# Tuning a nanobody against a ribonuclease P protein

Target, the ribonuclease P protein component from Methylococcaceae: MRQHRFTRSDRLLNARDYSNVFANASRASNRYFTILRRSNGLAHPRLGLVVAKKNIKKAVQRNRVKRAIRESFRLNKPALPKQDFVVLVKASAADADSKMLRIAWEKLAIHGEKCATY

Starting nanobody: QVQLQESGGGLVQAGGSLRLSCAASGQTSSIAYMGWFRQAPGKEREFVALIFRRDGDEYYADSVQGRFTISRDNAETTVYLQMNSLKPEDTAVYYCAASVRVPGNPNRSTAYWGQGTQVTVSS

This is the structural model for those sequences.
């Protein structure tokens, strides 16, 4: 009886967690996102989102992108590996609707370990 | 392999500016991205900014967006952090970090860290 909620425990809350992902991460990218990811030793995945104002200047667009990714993360938790994900959002994401963003994120996060490997 | 040396820290009044520098040396061609982290007294180290070497893409923590700018020199071995509109809560030791690709394992990298430089913002 699991709920598909995006809760505080789903967030990458502290800089140690970000530092750990930065230090020893797998990286994958597409047109909209770069994802850094690392196994976390927890029973569930966690999500950190980074959207630079330089890339997406309007707050409403940044929040739309964040919401789309959080919503997909929430719904797909059972399919996500037990990893910490740092999602770096590129400027082109502002041009995509929410459906395109969710598909692109899921492609990297769930299916895309074979994408850009450097 | 890669050594990092920070400089530019100091004492500054709230609202002021500082520029930090981080020079990378050694086998720098394997660096994928560089960034800045900070650690305030009694707190864990937190992400501040990063820049990718290949395309120059920049990313920032929400707490510093619009106030801090990461940049690099033409040789891509030195990164800078321009810190404007500084607040007392920005007081921390600032660490430079470099993510270096592991040879033969394209999905792996390892991080190198500098020794840190102190930034103190007085009210």
């Amino acid at each position: 009886m699991r709920q598909h909620r995006f809760t505080r425990s789903d967030r990458l809350l502290n800089a140690r967690d970000y530092s750990n992902v930065f230090a020893n991460a797998s990286r994958a990218s597409n047109r909209y996102f770069t994802i850094l990811r690392r196994s976390n030793g927890l029973a569930h995945p966690r999500l950190g989102l980074v959207v630079a104002k330089k890339n997406i200047k309007k707050a409403v667009q940044r929040n739309r992108v964040k919401r789309a990714i959080r919503e997909s993360f929430r719904l797909n938790k059972p399919a996500l590996p037990k990893q910490d994900f740092v999602v770096l959002v590129k400027a082109s994401a502002a041009d995509a609707d929410s459906k395109m963003l969710r598909i692109a994120w899921e492609k990297l996060a769930i299916h895309g370990e074979k994408c850009a490997t450097y | 392999q890669v050594q990092l040396q920070e400089s530019g820290g100091g004492l500054v009044q709230a609202g002021g500016s500082l520029r930090l520098s981080c020079a990378a040396s050694g086998q720098t061609s394997s660096i994928a991205y560089m960034g800045w982290f900070r650690q305030a007294p009694g707190k864990e180290r937190e992400f501040v900014a990063l820049i990718f070497r290949r395309d120059g893409d920049e990313y920032y923590a929400d707490s510093v967006q619009g106030r801090f700018t990461i940049s690099r020199d033409n040789a891509e071995t030195t990164v800078y952090l321009q810190m404007n509109s500084l607040k007392p809560e920005d007081t921390a030791v600032y660490y430079c970090a470099a993510s270096v690709r592991v040879p033969g394992n394209p999905n792996r990298s390892t991080a190198y860290w500098g020794q840190g430089t102190q930034v103190t913002v007085s009210s």

The site spans helical target residues, including S19, F22 and A23; strands carrying N24 to R27, L36, V50 and L88; and loops carrying V51 to N55 and K90. Numbering runs sequentially along each chain, not by an antibody scheme.

Plausible as they may look, all structures and binding effects here are computed, not measured. Each round mutates the parent, the best binder so far.

## The CDR3 loop

True or false: V to L at position 102 weakens predicted binding. False, it strengthens it, and this variant becomes the parent. Neither side chain touches the target consistently, so the effect is probably indirect. The backbones of binder R45 and P106 gain hydrogen bonds to target S19 and R27, respectively, while R45's bond to target R16 and some aromatic packing disappear.

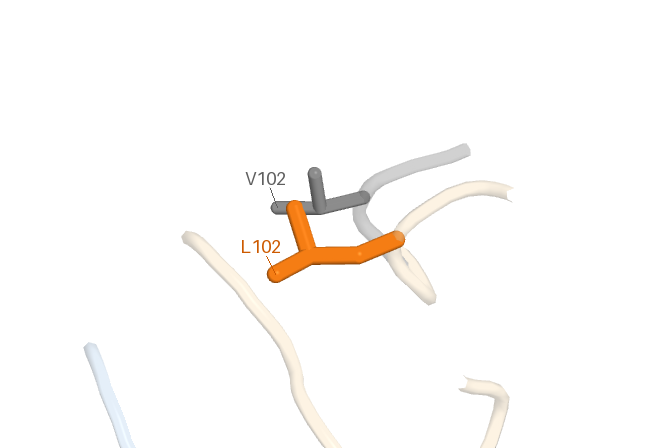
V to L at position 102, with no target residue near enough to draw; close-ups show old side chains gray, new ones orange and target residues blue. Only one of the repeated predictions is pictured each time, with dashes for its possible hydrogen bonds; some don't hold up in repeat predictions, and the text doesn't count them.

Do D to E at 57, S to L at 99 and S to I at 109 improve or spoil predicted binding? They spoil it. Binder E57 hydrogen-bonds to target N55, L99 meets target A23, and I109 keeps the backbone bond to target A25. Losing binder P106's bond to target R27 may offset these gains.

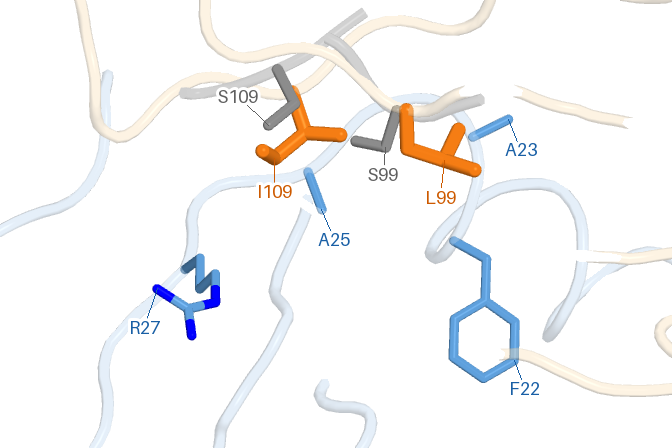
S to I at 109 and S to L at 99, with target F22, A23, A25 and R27.

## CDR2 and the hydrophobic patch

What happens to predicted affinity with A to D at 32, Y to S at 59 and S to L at 109? It falls sharply, and no reliable pose emerges. In the parent, CDR2's Y59 rests against target V50 and L88. Serine is probably too small to cover them, though the other mutations may contribute.

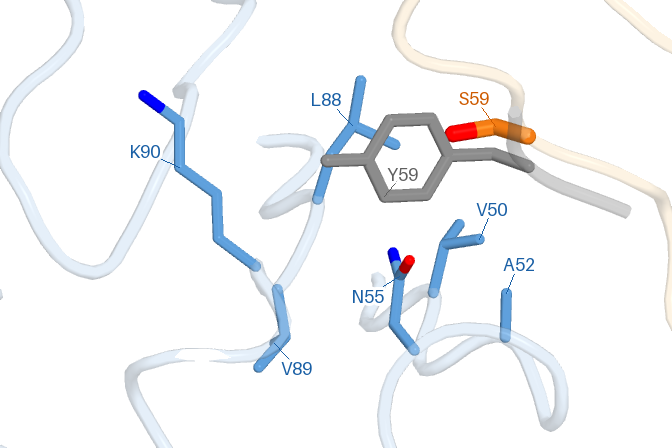
Y to S at 59, with target V50, L88 and V89.

Do Y to Q at 59, R to K at 101 and A to S at 111 bring a predicted gain? No, a large loss, with the pose uncertain. Glutamine puts a polar group where the ring was, lysine keeps a positive charge where R101 neighbors target R27, and serine replaces an alanine lying against target A23.

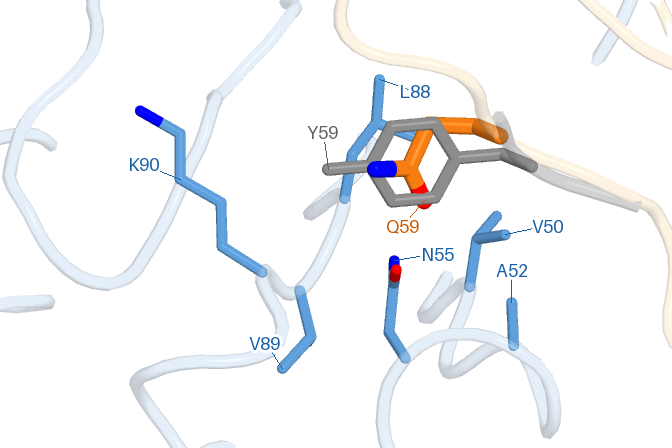
Y to Q at 59, with target V50, A52 and L88.

True or false: L to D at 50, Y to W at 59 and A to P at 111 weaken modelled binding. True, greatly, and the binder cannot be placed reliably. Aspartate brings charge where L50 touches target F22, tryptophan adds bulk, and proline lacks the backbone NH that may help binder A111 pair with target A23. Any could be responsible.

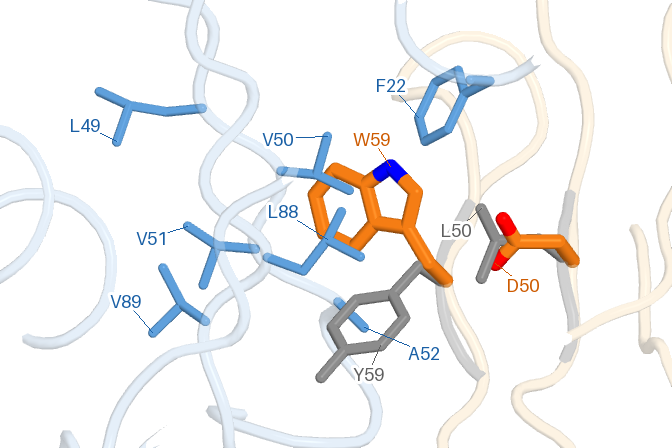
Y to W at 59 and L to D at 50, laid onto the parent's pose near target F22, V50 and L88.

## Beside the target's strands

Does S to L at 99 alone help or harm predicted binding? It harms it badly, leaving no dependable pose. Binder S99 has no lasting target contact to lose, so the contacts do not explain this; leucine might crowd CDR3.

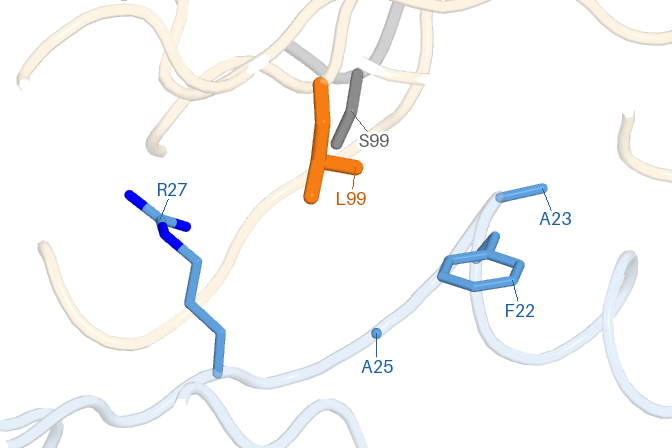
S to L at 99, with target F22, A23, A25 and R27.

How does computed affinity respond to G to T at 104, S to L at 109 and A to S at 111? It drops steeply, and the pose becomes doubtful. Binder S109 and A111 pair backbone to backbone with target A25 and A23. Changing them, or stiffening the loop at G104, which has no stable contact, could disturb that pairing.

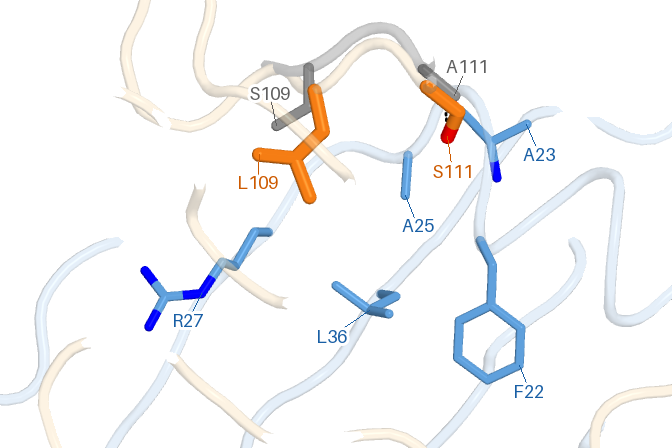
S to L at 109 and A to S at 111, with target A23, A25 and L36.

Are D to E at 57, Y to F at 59 and R to I at 108 a predicted gain? No, affinity falls heavily, without a credible pose. Isoleucine cannot reproduce binder R108's side-chain hydrogen bonding to target S26. With position 57 changed too, the loss cannot be pinned on Y59's missing hydroxyl.

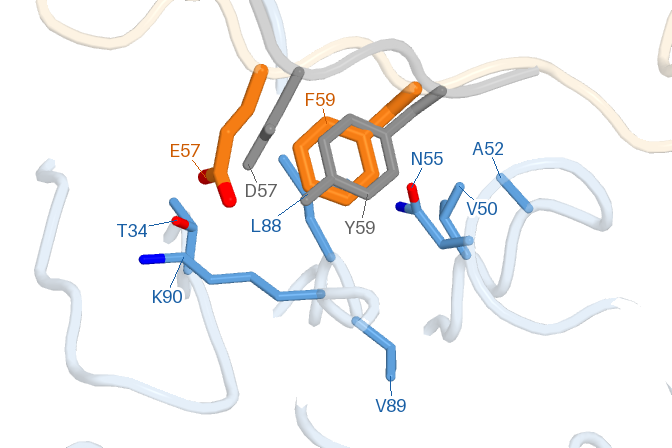
Y to F at 59 and D to E at 57, with target V50, L88 and K90.

## CDR1 and its neighbors

True or false: Y to H at 33, F to M at 52 and P to F at 106 weaken predicted binding. True. Binder H33 still touches target L36 but loses tyrosine's hydrogen bond to the target F22 backbone. M52 trades target T34 and L88 for R27, while F106 meets target Y118 and gives up the R27 bond. The new contacts apparently fail to compensate.

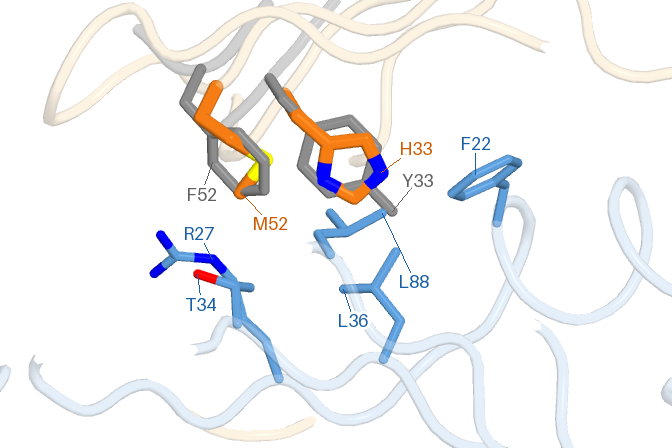
F to M at 52 and Y to H at 33, with target F22, R27, T34, L36 and L88.

Does D to E at 57 alone improve or spoil modelled binding? It spoils it severely, and no trustworthy pose remains. Binder D57 only grazes target K90 and the charge is unchanged, so the contacts offer no explanation.

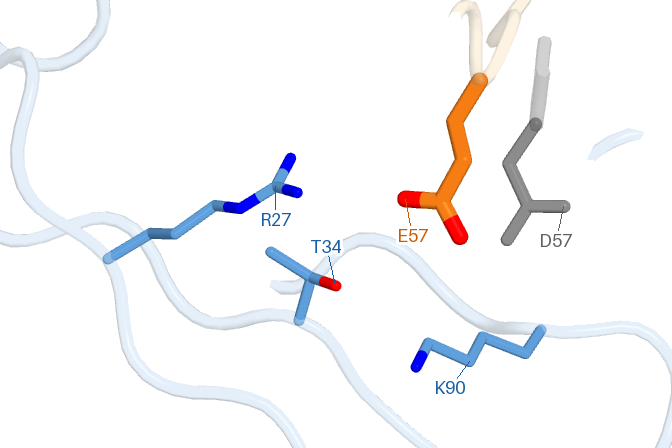
D to E at 57, with target R27, T34 and K90.

What do Y to M at 33, E to L at 58 and R to S at 108 do to predicted affinity? It plunges, and the pose is unresolved. Leucine cannot keep binder E58's salt bridge to target K54, and the side chains bonding to target F22 and S26 are also replaced, so several losses may add up.

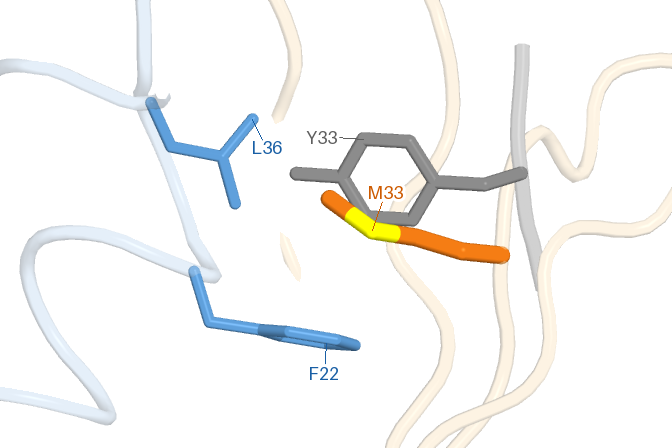
Y to M at 33, with target F22 and L36.

Do L to I at 50, F to A at 52 and A to E at 111 raise predicted affinity? No, they cut it deeply, with no convincing pose. These binder positions touch target F22, T34 and L88, and A23, respectively. Altered branching, a missing ring or a large charged side chain could each disrupt the fit.

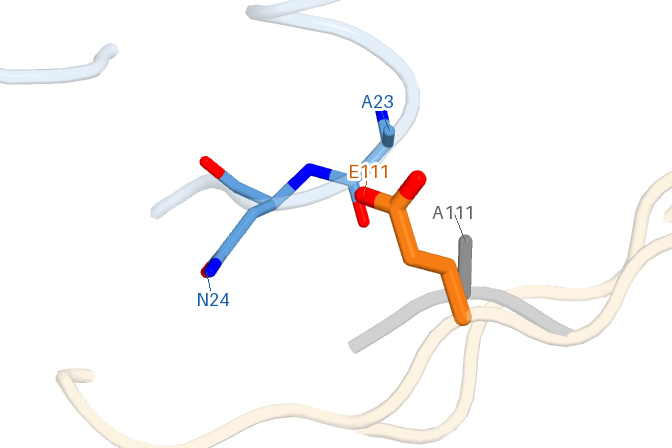
A to E at 111, laid onto the parent's pose beside target A23 and N24.

## Along target residues 22 to 27

True or false: A to V at 32, D to E at 57 and S to I at 109 weaken predicted binding. False, they strengthen it, giving a new parent. Binder V32 now presses against target R27, E57 against target K90, and I109 against target A25 while keeping its backbone bond. Binder R108 gains a bond to target N24, although P106 loses its bond to target R27. Longer or branched side chains seem to fill gaps, but E57 alone was harmful, so context matters.

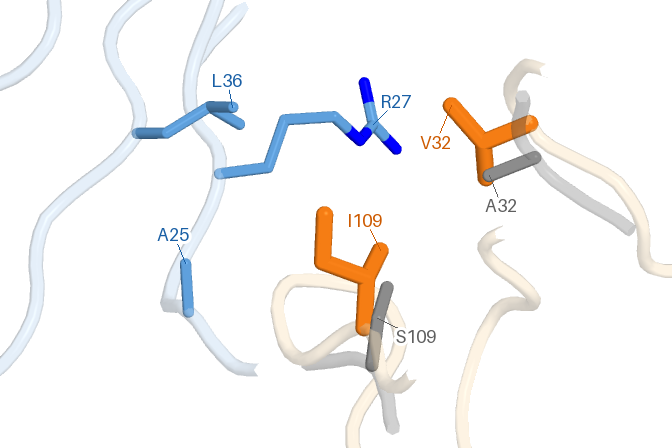
S to I at 109 and A to V at 32, with target A25, R27 and L36.

Do Y to F at 33, E to I at 57 and R to N at 108 help or harm predicted binding? They seem to do neither, and the parent stays. Binder F33 and I57 keep touching target L36 and K90. Hydrogen bonds to target F22 and N24 vanish, perhaps balanced by a new one from binder E58's backbone to target N55.

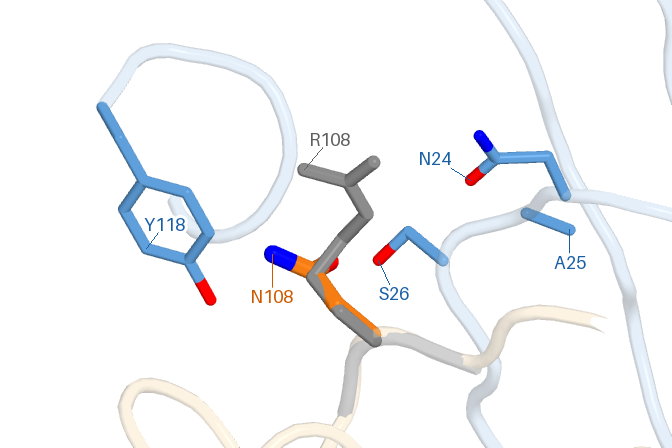
R to N at 108, with target N24, A25, S26 and Y118.

Where does predicted affinity go with Y to V at 59, S to N at 99 and R to H at 108? Far down. Binder V59 touches target F22 and L88 but leaves V50 and V89, N99 makes only glancing contacts, and H108 loses the bond to target N24. Binder Q65 also releases the target K53 backbone. Since the preceding round tolerates losing R108, the missing ring is a likelier suspect.

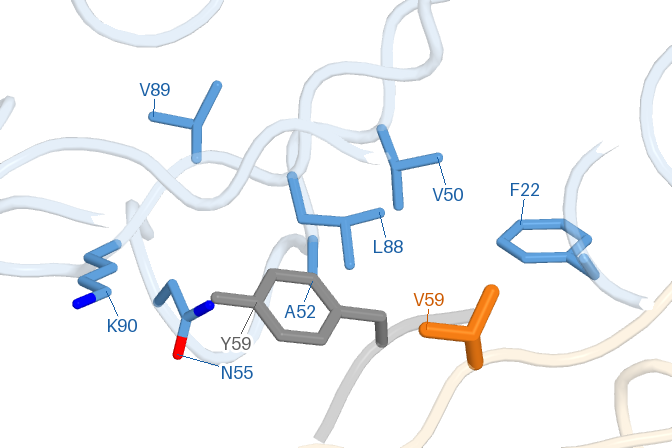
Y to V at 59, with target F22, V50, L88 and V89.

Is S to L at 99 a predicted gain on this parent? No, it is a large loss. Leucine reaches target A23, but binder I109 loses its packing against target A25, suggesting that the added bulk displaces CDR3.

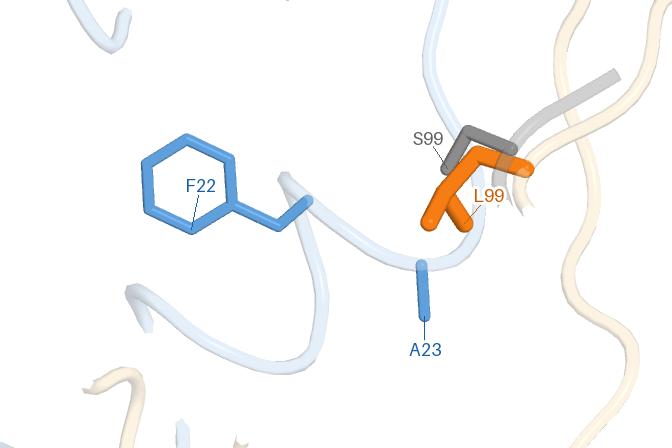
S to L at 99, with target F22 and A23.

True or false: Y to S at 33, N to Q at 107 and T to A at 110 weaken computed binding. True, drastically, leaving the pose in doubt. Serine removes the ring lying on target L36. Binder N107 pairs with target R27 through its backbone and T110 only brushes the target, so their part is unclear.

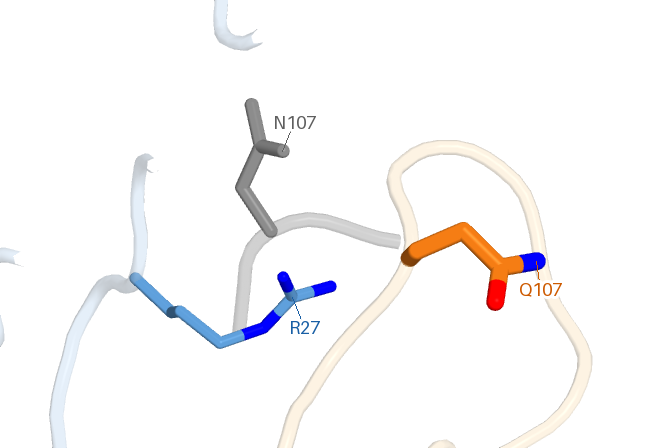
N to Q at 107, laid onto the parent's pose beside target R27.

Do F to D at 52, R to D at 54 and S to L at 99 improve or spoil predicted binding? They improve it, and this variant is kept. Binder D52 exchanges packing on target T34 and L88 for a salt bridge to target R27, while D54 has no settled contact. Binder Y33 moves from target F22 and L36 to pack against L88 and R27, hydrogen-bonding to the latter, and Y59 leaves target V89. L99 now rests on target F22. The rearrangement may make room for leucine, though no mutation can take sole credit.

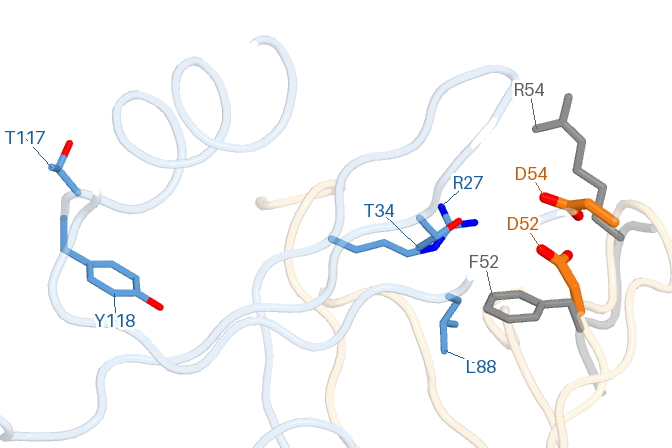
F to D at 52 and R to D at 54, with target R27, T34, L88 and Y118.

## The whole interface

That variant is the best overall, predicted to bind far better than the start, with a confidently modelled interface. It carries V32, D52, D54, E57, L99, L102 and I109.

Final sequence: QVQLQESGGGLVQAGGSLRLSCAASGQTSSIVYMGWFRQAPGKEREFVALIDRDDGEEYYADSVQGRFTISRDNAETTVYLQMNSLKPEDTAVYYCAALVRLPGNPNRITAYWGQGTQVTVSS

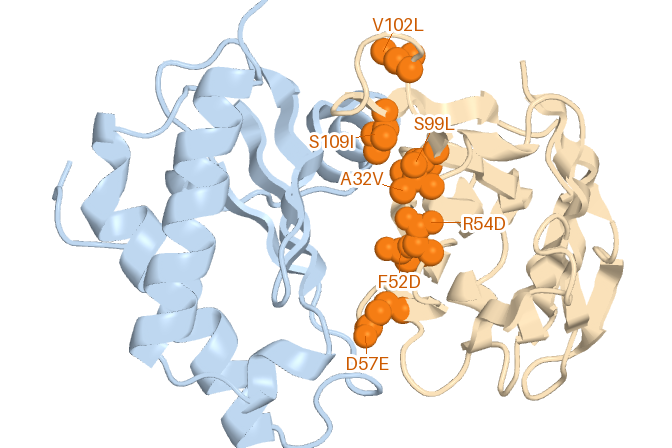
The final complex, target pale blue and binder pale orange, with side chains that differ from the start as orange spheres.

The predictions favor hydrophobic cover for target F22, supplied by binder F37, F47, L50 and L99, and tyrosine at binder position 59 over target V50 and L88. They favor acidic partners for the target's basic residues, binder D52 for R27 and E58 for K54, with V32 and an aromatic Y33 also against R27. Binder Q65 hydrogen-bonds to the backbone of target V51 and K53. CDR3 pairs with the backbone of target R27, A25 and A23 through N107, a branched I109 and a small A111.

They disfavor replacing binder Y59, A111, L50 or E58, though these were changed only in combinations. They also disfavor adding L99 or E57 in isolation: each improves predicted binding only as part of a set of mutations.